Designing a nanobody against a TonB family protein

A glutamate on a helix, set among arginines and beside a short strand and its loops, was the most distinctive residue of this site on a TonB family protein from Morganellaceae. The binder was a nanobody of 115 residues. All structures here were models, and every effect on binding came from a calculation rather than an experiment.

Target: MKAEEQESEKSRSSAAPTTSSAKANNVTARTAASYESNSDAIADAKAVWQAEVTGHLNRYKKYPDDAQRRKRTGRPMVKFTVNQLGAVLDSELTRRSGTNSLDREARMVLERSQPLPKPPDVILTHGRITVELPIDFYLSQ

Starting nanobody: QVQLVESGGALVQPGGSLRLSCAASGFILRLENVRWYRQAPGKEREWVAGMFSANGFISYEDSVKGRFTISRDDARNTVYLQMNSLKPEDTAVYYCNVFLFDDYWGQGTQVTVSS

Predicted structure:
Amino acid sequence: MKAEEQESEKSRSSAAPTTSSAKANNVTARTAASYESNSDAIADAKAVWQAEVTGHLNRYKKYPDDAQRRKRTGRPMVKFTVNQLGAVLDSELTRRSGTNSLDREARMVLERSQPLPKPPDVILTHGRITVELPIDFYLSQ
Amino acid sequence: QVQLVESGGALVQPGGSLRLSCAASGFILRLENVRWYRQAPGKEREWVAGMFSANGFISYEDSVKGRFTISRDDARNTVYLQMNSLKPEDTAVYYCNVFLFDDYWGQGTQVTVSS
Repeated sequence: MKAEEQESEKSRSSAAPTTSSAKANNVTARTAASYESNSDAIADAKAVWQAEVTGHLNRYKKYPDDAQRRKRTGRPMVKFTVNQLGAVLDSELTRRSGTNSLDREARMVLERSQPLPKPPDVILTHGRITVELPIDFYLSQ
Repeated sequence: QVQLVESGGALVQPGGSLRLSCAASGFILRLENVRWYRQAPGKEREWVAGMFSANGFISYEDSVKGRFTISRDDARNTVYLQMNSLKPEDTAVYYCNVFLFDDYWGQGTQVTVSS
């Protein structure tokens, strides 16, 4: 049961133990469940935001002409920090694709597509979040 | 040729002020995102402030908010970092950076805050 912080008659149906013990237990359970529920909610919010960022970057990425002509594909990885306004404060290529132009575009798309989707406040630490995401370059032929 | 040249670093006492400059050549600075970084001895380079031209946003690292101000002079193709209320913790080499197909860094300017 989610931290109810209260109470409910959970068992209610069944009666809870004495009201004061049940309330104390319920407050503790709600506090613990609220803490764990906050953890799950933050993880969910982060995943939703990362999916939004991935979709955003996919709309703005451009396949470099030289890589497309040579039929080069790859999944460079970038690590970057975003503030509450969607600005990319810092970025770093953390995995090379084997093709320099794909690697350059993986960082260029971050610069070009700002602002990124705004991260929700709950996933920020000191107004920022650092993530590492792949930028996929594939050819559908 | 893309170049960035930092200047203005000096030795100052705690509570003092400095203005750093980053003069750019080979590109139009106001069209690009420009960032200030610093590196203290034995530490990794850390981001300090950025000016993000597409949206007109300016952002600061938490420990410098309210003390540092980034600004730009378009006629001089130069970005500034005004640093007030300096603390010993601000001692570092300060760098400006742009990313134009690759990273471009200046050579850095030393700021030392010591009594």

Numbering ran sequentially along each chain, without an antibody scheme. In the starting model, the target's Glu111 met the binder's Asn33 and Arg35 from CDR1. CDR2 and the framework covered the target from Asn83 to Asp90, while CDR3 lay against the helix bearing Arg107 and Met108. Every substitution was made in the binder, on the running best.

Candidate 1. Phe52Tyr added a hydroxyl to a CDR2 ring that rested on the target's Ala87, Val88 and Leu89. The result was a poorer predicted binder, and the starting design remained the running best. No reliable pose emerged, so contacts could not explain the loss. One possibility was that the hydroxyl lacked room in this arrangement.

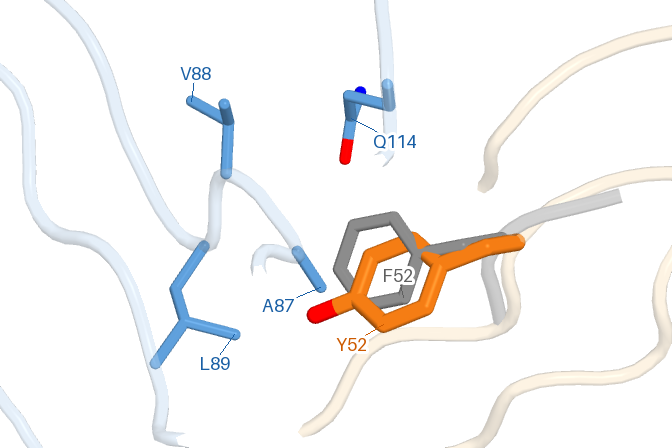
Phe52Tyr overlaid on the earlier pose near target Ala87, Val88, Leu89 and Gln114, with the old side chain gray, the new one orange and the target's residues blue. Throughout, dashed lines are the polar contacts of just the one model drawn; the discussion ignores those that don't recur across predictions.

Candidate 2. Asn55Gln in CDR2 came with Phe101Glu in CDR3. Asn55 had lain against the target's Pro115, and Phe101 had only grazed Arg104 and Met108. The pair was predicted to stabilize the complex, and both entered the running best. The pose shifted: Gln55 hydrogen-bonded to the backbone of Glu111 and leaned on Gln114, Glu101 just brushed Arg104, and the binder's Phe57 left Leu85. Glutamine's extra methylene may have brought its amide within reach of the backbone, although neither substitution was tested alone.

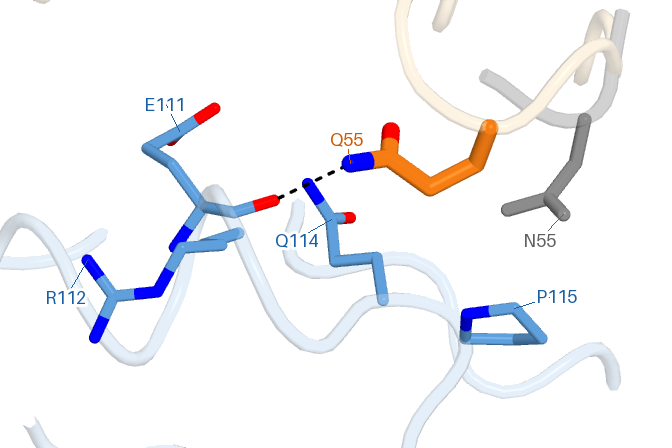
Asn55Gln beside target Glu111, Arg112, Gln114 and Pro115.

Candidate 3. Phe52Tyr was tried on this new background, where Phe52 made only glancing contact with the target's Val88 and Gln114. It brought a large predicted gain and was carried forward. Tyr52 packed against Ala87 and Gln114 and hydrogen-bonded to the backbone of Val88, while the binder gave up the hydrogen bonds from Arg35 to the Leu89 backbone and from Tyr37 to Asp90. The shifted pose had probably given the hydroxyl both room and a partner. The same substitution thus had opposite effects in different surroundings.

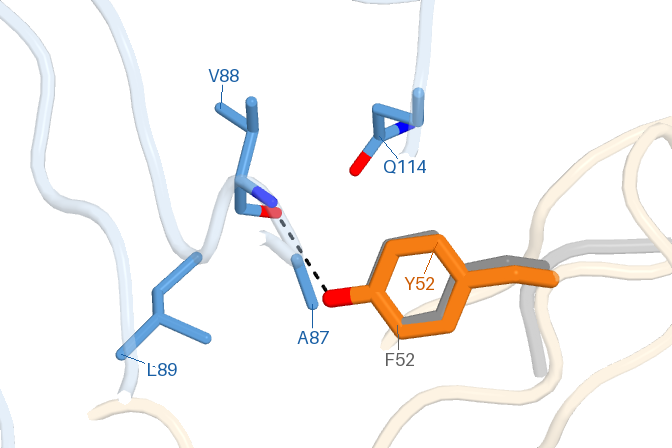
Phe52Tyr beside target Ala87, Val88, Leu89 and Gln114.

Candidate 4. Leu31Asp changed a CDR1 residue with no steady hold on the target, and Gln55Glu changed the amide that engaged the Glu111 backbone and Gln114. Together they were predicted to destabilize the complex greatly and were dropped. Asp31 also found no lasting contact, and Glu55 lay against Pro115, while the binder's Asn33 picked up a hydrogen bond to the Glu111 backbone. A carboxylate cannot donate a hydrogen bond as an amide can, which may explain the loss, though Asp31 could have contributed.

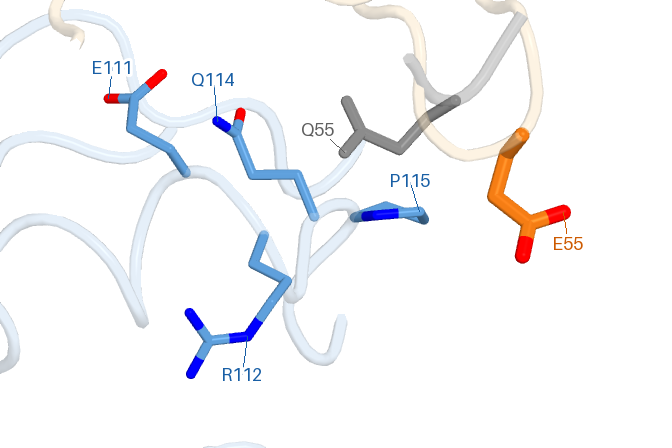
Gln55Glu beside target Glu111, Arg112, Gln114 and Pro115.

Candidate 5. Arg35His replaced the CDR1 arginine that formed a salt bridge with the target's Glu111 and a hydrogen bond with the Val88 backbone. A large predicted loss followed, leaving the running best unchanged. The variant could not be placed with confidence. Histidine, being shorter and mostly uncharged, was presumably unable to span the helix and the loop as arginine had.

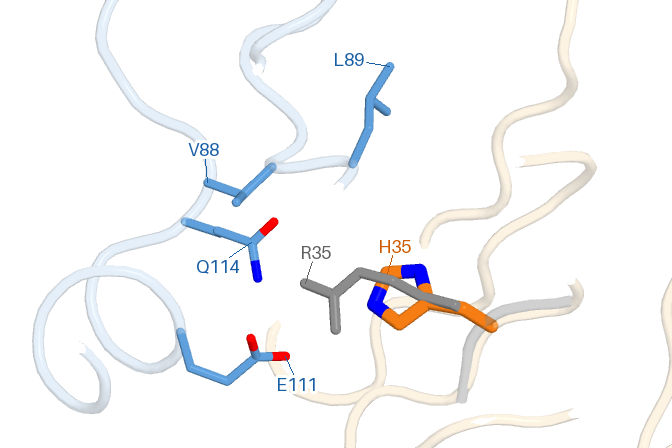
Arg35His overlaid on the earlier pose near target Val88, Leu89, Glu111 and Gln114.

Candidate 6. Arg35Asn altered the same link to Glu111 and Val88, and Ser59Tyr replaced a CDR2 serine hydrogen-bonded to the target's Asn83. This was a far poorer predicted binder and was set aside. Its pose was uncertain. Asparagine lacked arginine's charge and reach, and tyrosine might have crowded Asn83, but their effects could not be separated.

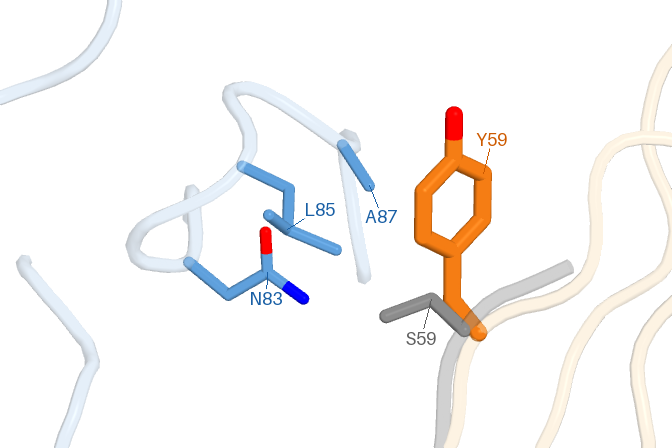
Ser59Tyr overlaid on the earlier pose near target Asn83, Leu85 and Ala87.

Candidate 7. Gln55Arg was combined with Asp103Gln. Gln55 had touched the target's Gln114 and the Glu111 backbone, while Asp103 in CDR3 had formed a salt bridge with Arg107. The predicted loss was large, and neither was kept. No dependable model of the complex resulted. Both substitutions made the binder more positive against an arginine-rich helix, a plausible liability, although either could have been responsible.

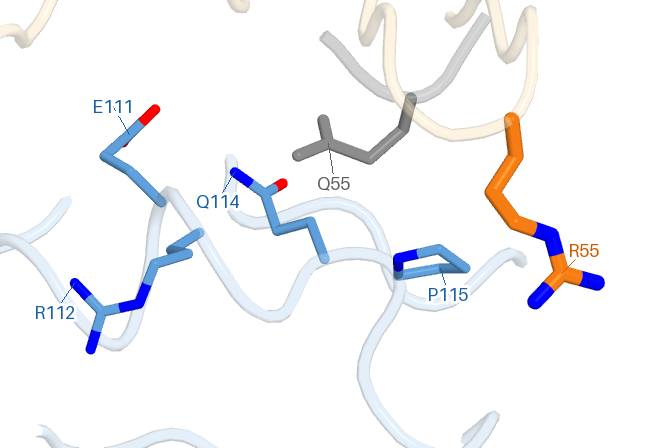
Gln55Arg with target Glu111, Arg112, Gln114 and Pro115.

Candidate 8. Arg35Gly removed the side chain that joined the target's Glu111 to Val88. The substitution was predicted to destabilize the complex severely and was discarded. The binder found no convincing pose. Since glycine could hardly cause crowding, the result suggested that the trouble at this position came from losing arginine's interactions.

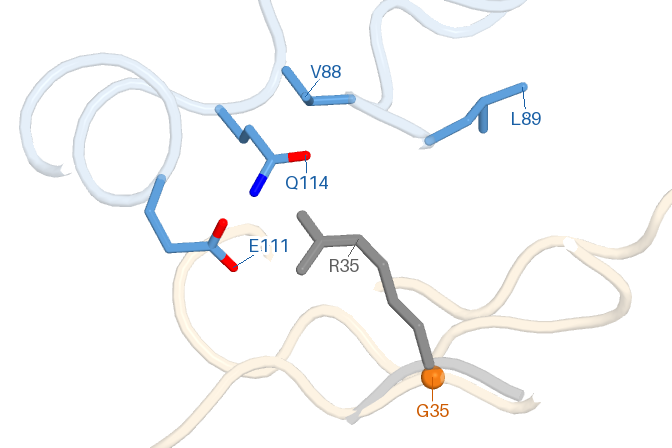
Arg35Gly overlaid on the earlier pose near target Val88, Leu89, Glu111 and Gln114.

Candidate 9. Asn33Asp changed a CDR1 residue hydrogen-bonded to the target's Glu111, and Gln55Phe changed the residue touching that glutamate's backbone and Gln114. The pair made a much poorer predicted binder, so the running best stood. No trustworthy pose was available. Aspartate would have brought like charges together, and phenylalanine had no polar group for the backbone, so both were suspects.

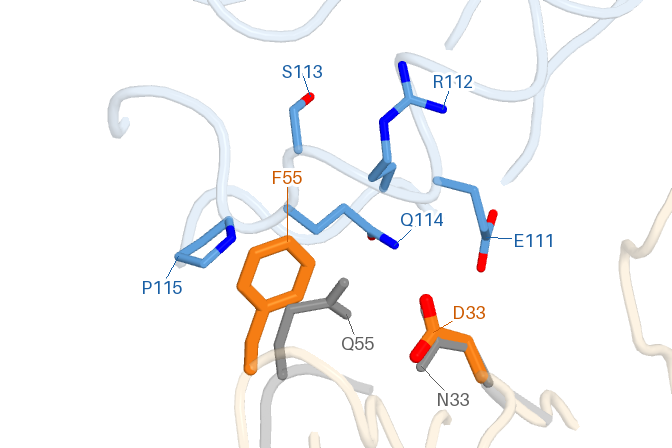
Gln55Phe and Asn33Asp overlaid on the earlier pose near target Glu111, Arg112, Ser113, Gln114 and Pro115.

Candidate 10. Asn33Asp was then made alone, at the amide hydrogen-bonded to Glu111. It produced a large predicted loss and was not retained. Again the pose was unresolved. Asparagine and aspartate are nearly the same shape, so the likely cause was a negative charge replacing a donor beside the target's carboxylate. This substitution could have accounted for the previous result, leaving the effect of Phe55 unknown.

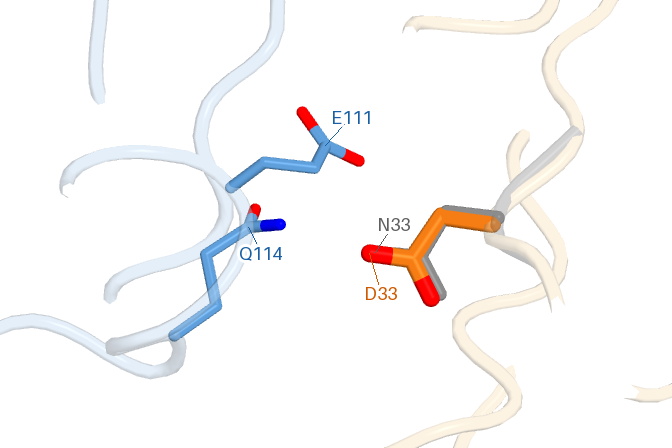
Asn33Asp overlaid on the earlier pose near target Glu111 and Gln114.

Candidate 11. Phe99Gly removed a CDR3 ring that lay over the target's Arg107 and Met108. The complex was predicted to be strongly destabilized, and Phe99 stayed. Gly99 merely skimmed Glu111, and the binder lost both the Asp103 salt bridge and the Gln55 backbone hydrogen bond. New contacts, a salt bridge from its Arg45 to Asp90 and packing of its Leu100 on Val88 and Asp90, did not compensate. The ring had probably covered nonpolar parts of the helix and held neighboring contacts in place.

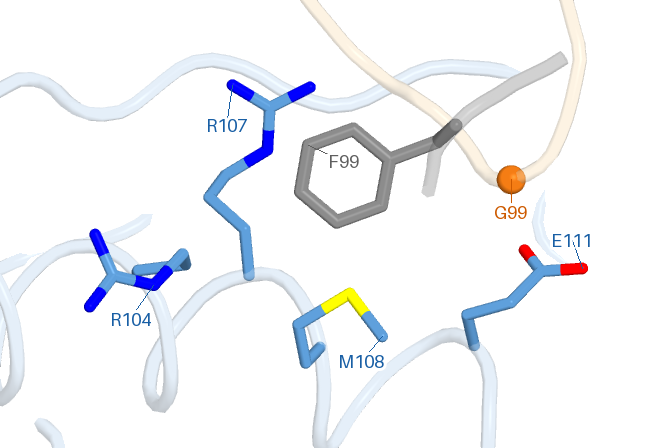
Phe99Gly beside target Arg104, Arg107, Met108 and Glu111.

Candidate 12. Phe57Thr in CDR2 accompanied Leu100Val in CDR3. Phe57 had rested on the target's Ala87, and Leu100 had scarcely reached Met108. Predicted binding was far poorer, and both were rejected. Neither smaller residue kept a steady contact, the pose moved, and the binder's Tyr37, Tyr52 and Gln55 lost their hydrogen bonds to the target backbone. The bulkier side chains may have braced the pose, although their separate roles were untested.

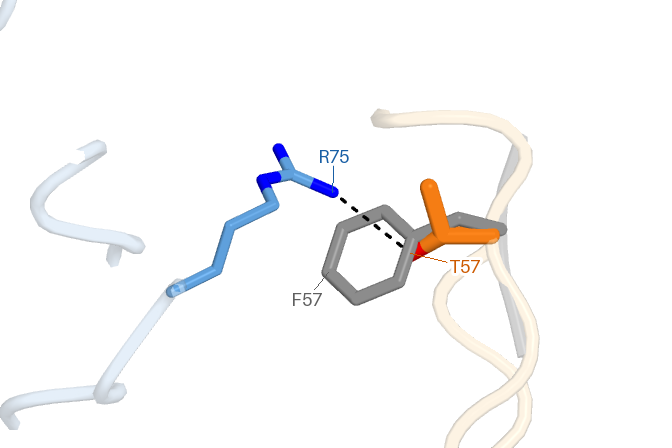
Phe57Thr with target Arg75, the old binder overlaid on the new pose.

Candidate 13. Arg35Gln put a neutral amide in place of the group that engaged the target's Glu111 and Val88 backbone. A large predicted loss left the running best as it was. The model offered no credible pose. Glutamine could donate hydrogen bonds yet fared badly, as histidine and glycine had, suggesting that the position needed arginine's charge, its length or both.

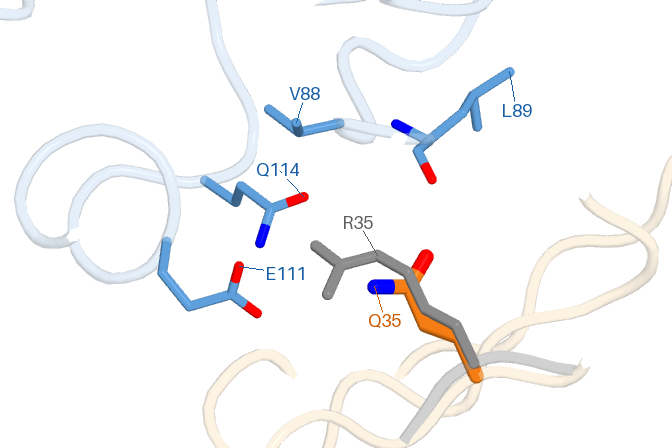
Arg35Gln overlaid on the earlier pose near target Val88, Leu89, Glu111 and Gln114.

Candidate 14. Gln55Lys was made alone, at the residue that met the target's Gln114 and the Glu111 backbone. It gave a much poorer predicted binder and was not adopted. Lys55 lay along Gln114 and Pro115 without the backbone hydrogen bond, while the binder's Asn33 gained one to Glu111. With charges of both signs now seen in losing candidates, a neutral amide of glutamine's length seemed the best fit.

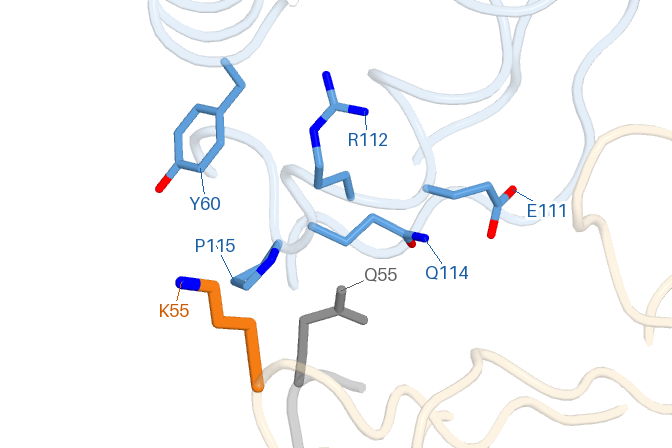
Gln55Lys beside target Tyr60, Glu111, Arg112, Gln114 and Pro115.

Candidate 15. Tyr52Ile exchanged the ring that touched the target's Ala87 and Gln114, and hydrogen-bonded to Val88, for a branched aliphatic group. This was predicted to destabilize the complex substantially, and Tyr52 was kept. Ile52 reached only Gln114, and the binder's Gln55 lost its hold on Glu111 and Gln114. New contacts from Asn33 to the Glu111 backbone and from Phe57 to Leu85 did not offset this. Tyrosine had apparently both tied down the target loop and supported Gln55.

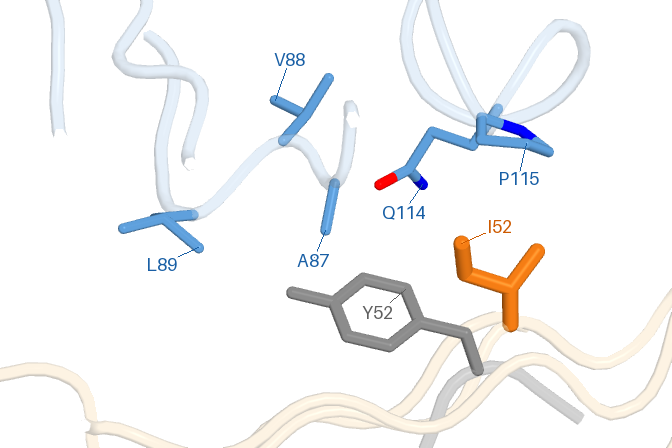
Tyr52Ile beside target Ala87, Val88, Leu89, Gln114 and Pro115.

The best design overall was candidate 3, carrying Phe52Tyr, Asn55Gln and Phe101Glu. It was a far better predicted binder than the starting nanobody, and its interface was modelled with confidence.

Final nanobody: QVQLVESGGALVQPGGSLRLSCAASGFILRLENVRWYRQAPGKEREWVAGMYSAQGFISYEDSVKGRFTISRDDARNTVYLQMNSLKPEDTAVYYCNVFLEDDYWGQGTQVTVSS

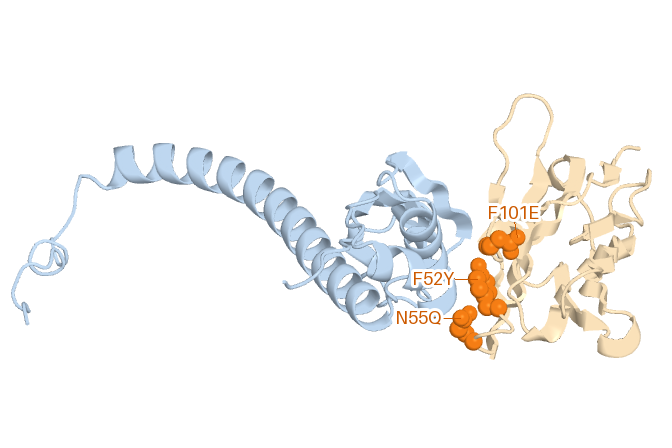
The final complex, with the target pale blue, the binder pale orange and the side chains that differ from the start as orange spheres.

For this target, the predictions favored a binder organized around Glu111: a long, positive arginine at position 35, a neutral donor at 33, and glutamine at 55 to reach the backbone. Tyrosine at 52 suited the loop at Ala87 and Val88, but only once Gln55 and Glu101 were present. Phenylalanine at 99 was favored for covering Arg107 and Met108.

Support for the binder's Phe57 on Ala87, Ser59 at Asn83 and acidic Asp103 at Arg107 was less direct, since each was changed only in a pair. Its framework Tyr37 and Trp47 lay on the strand at Leu89 and Asp90 and were never varied. The predictions argued against replacing Arg35, placing an acid at 33, putting a charge at 55, or shrinking the aromatic side chains at 52 and 99.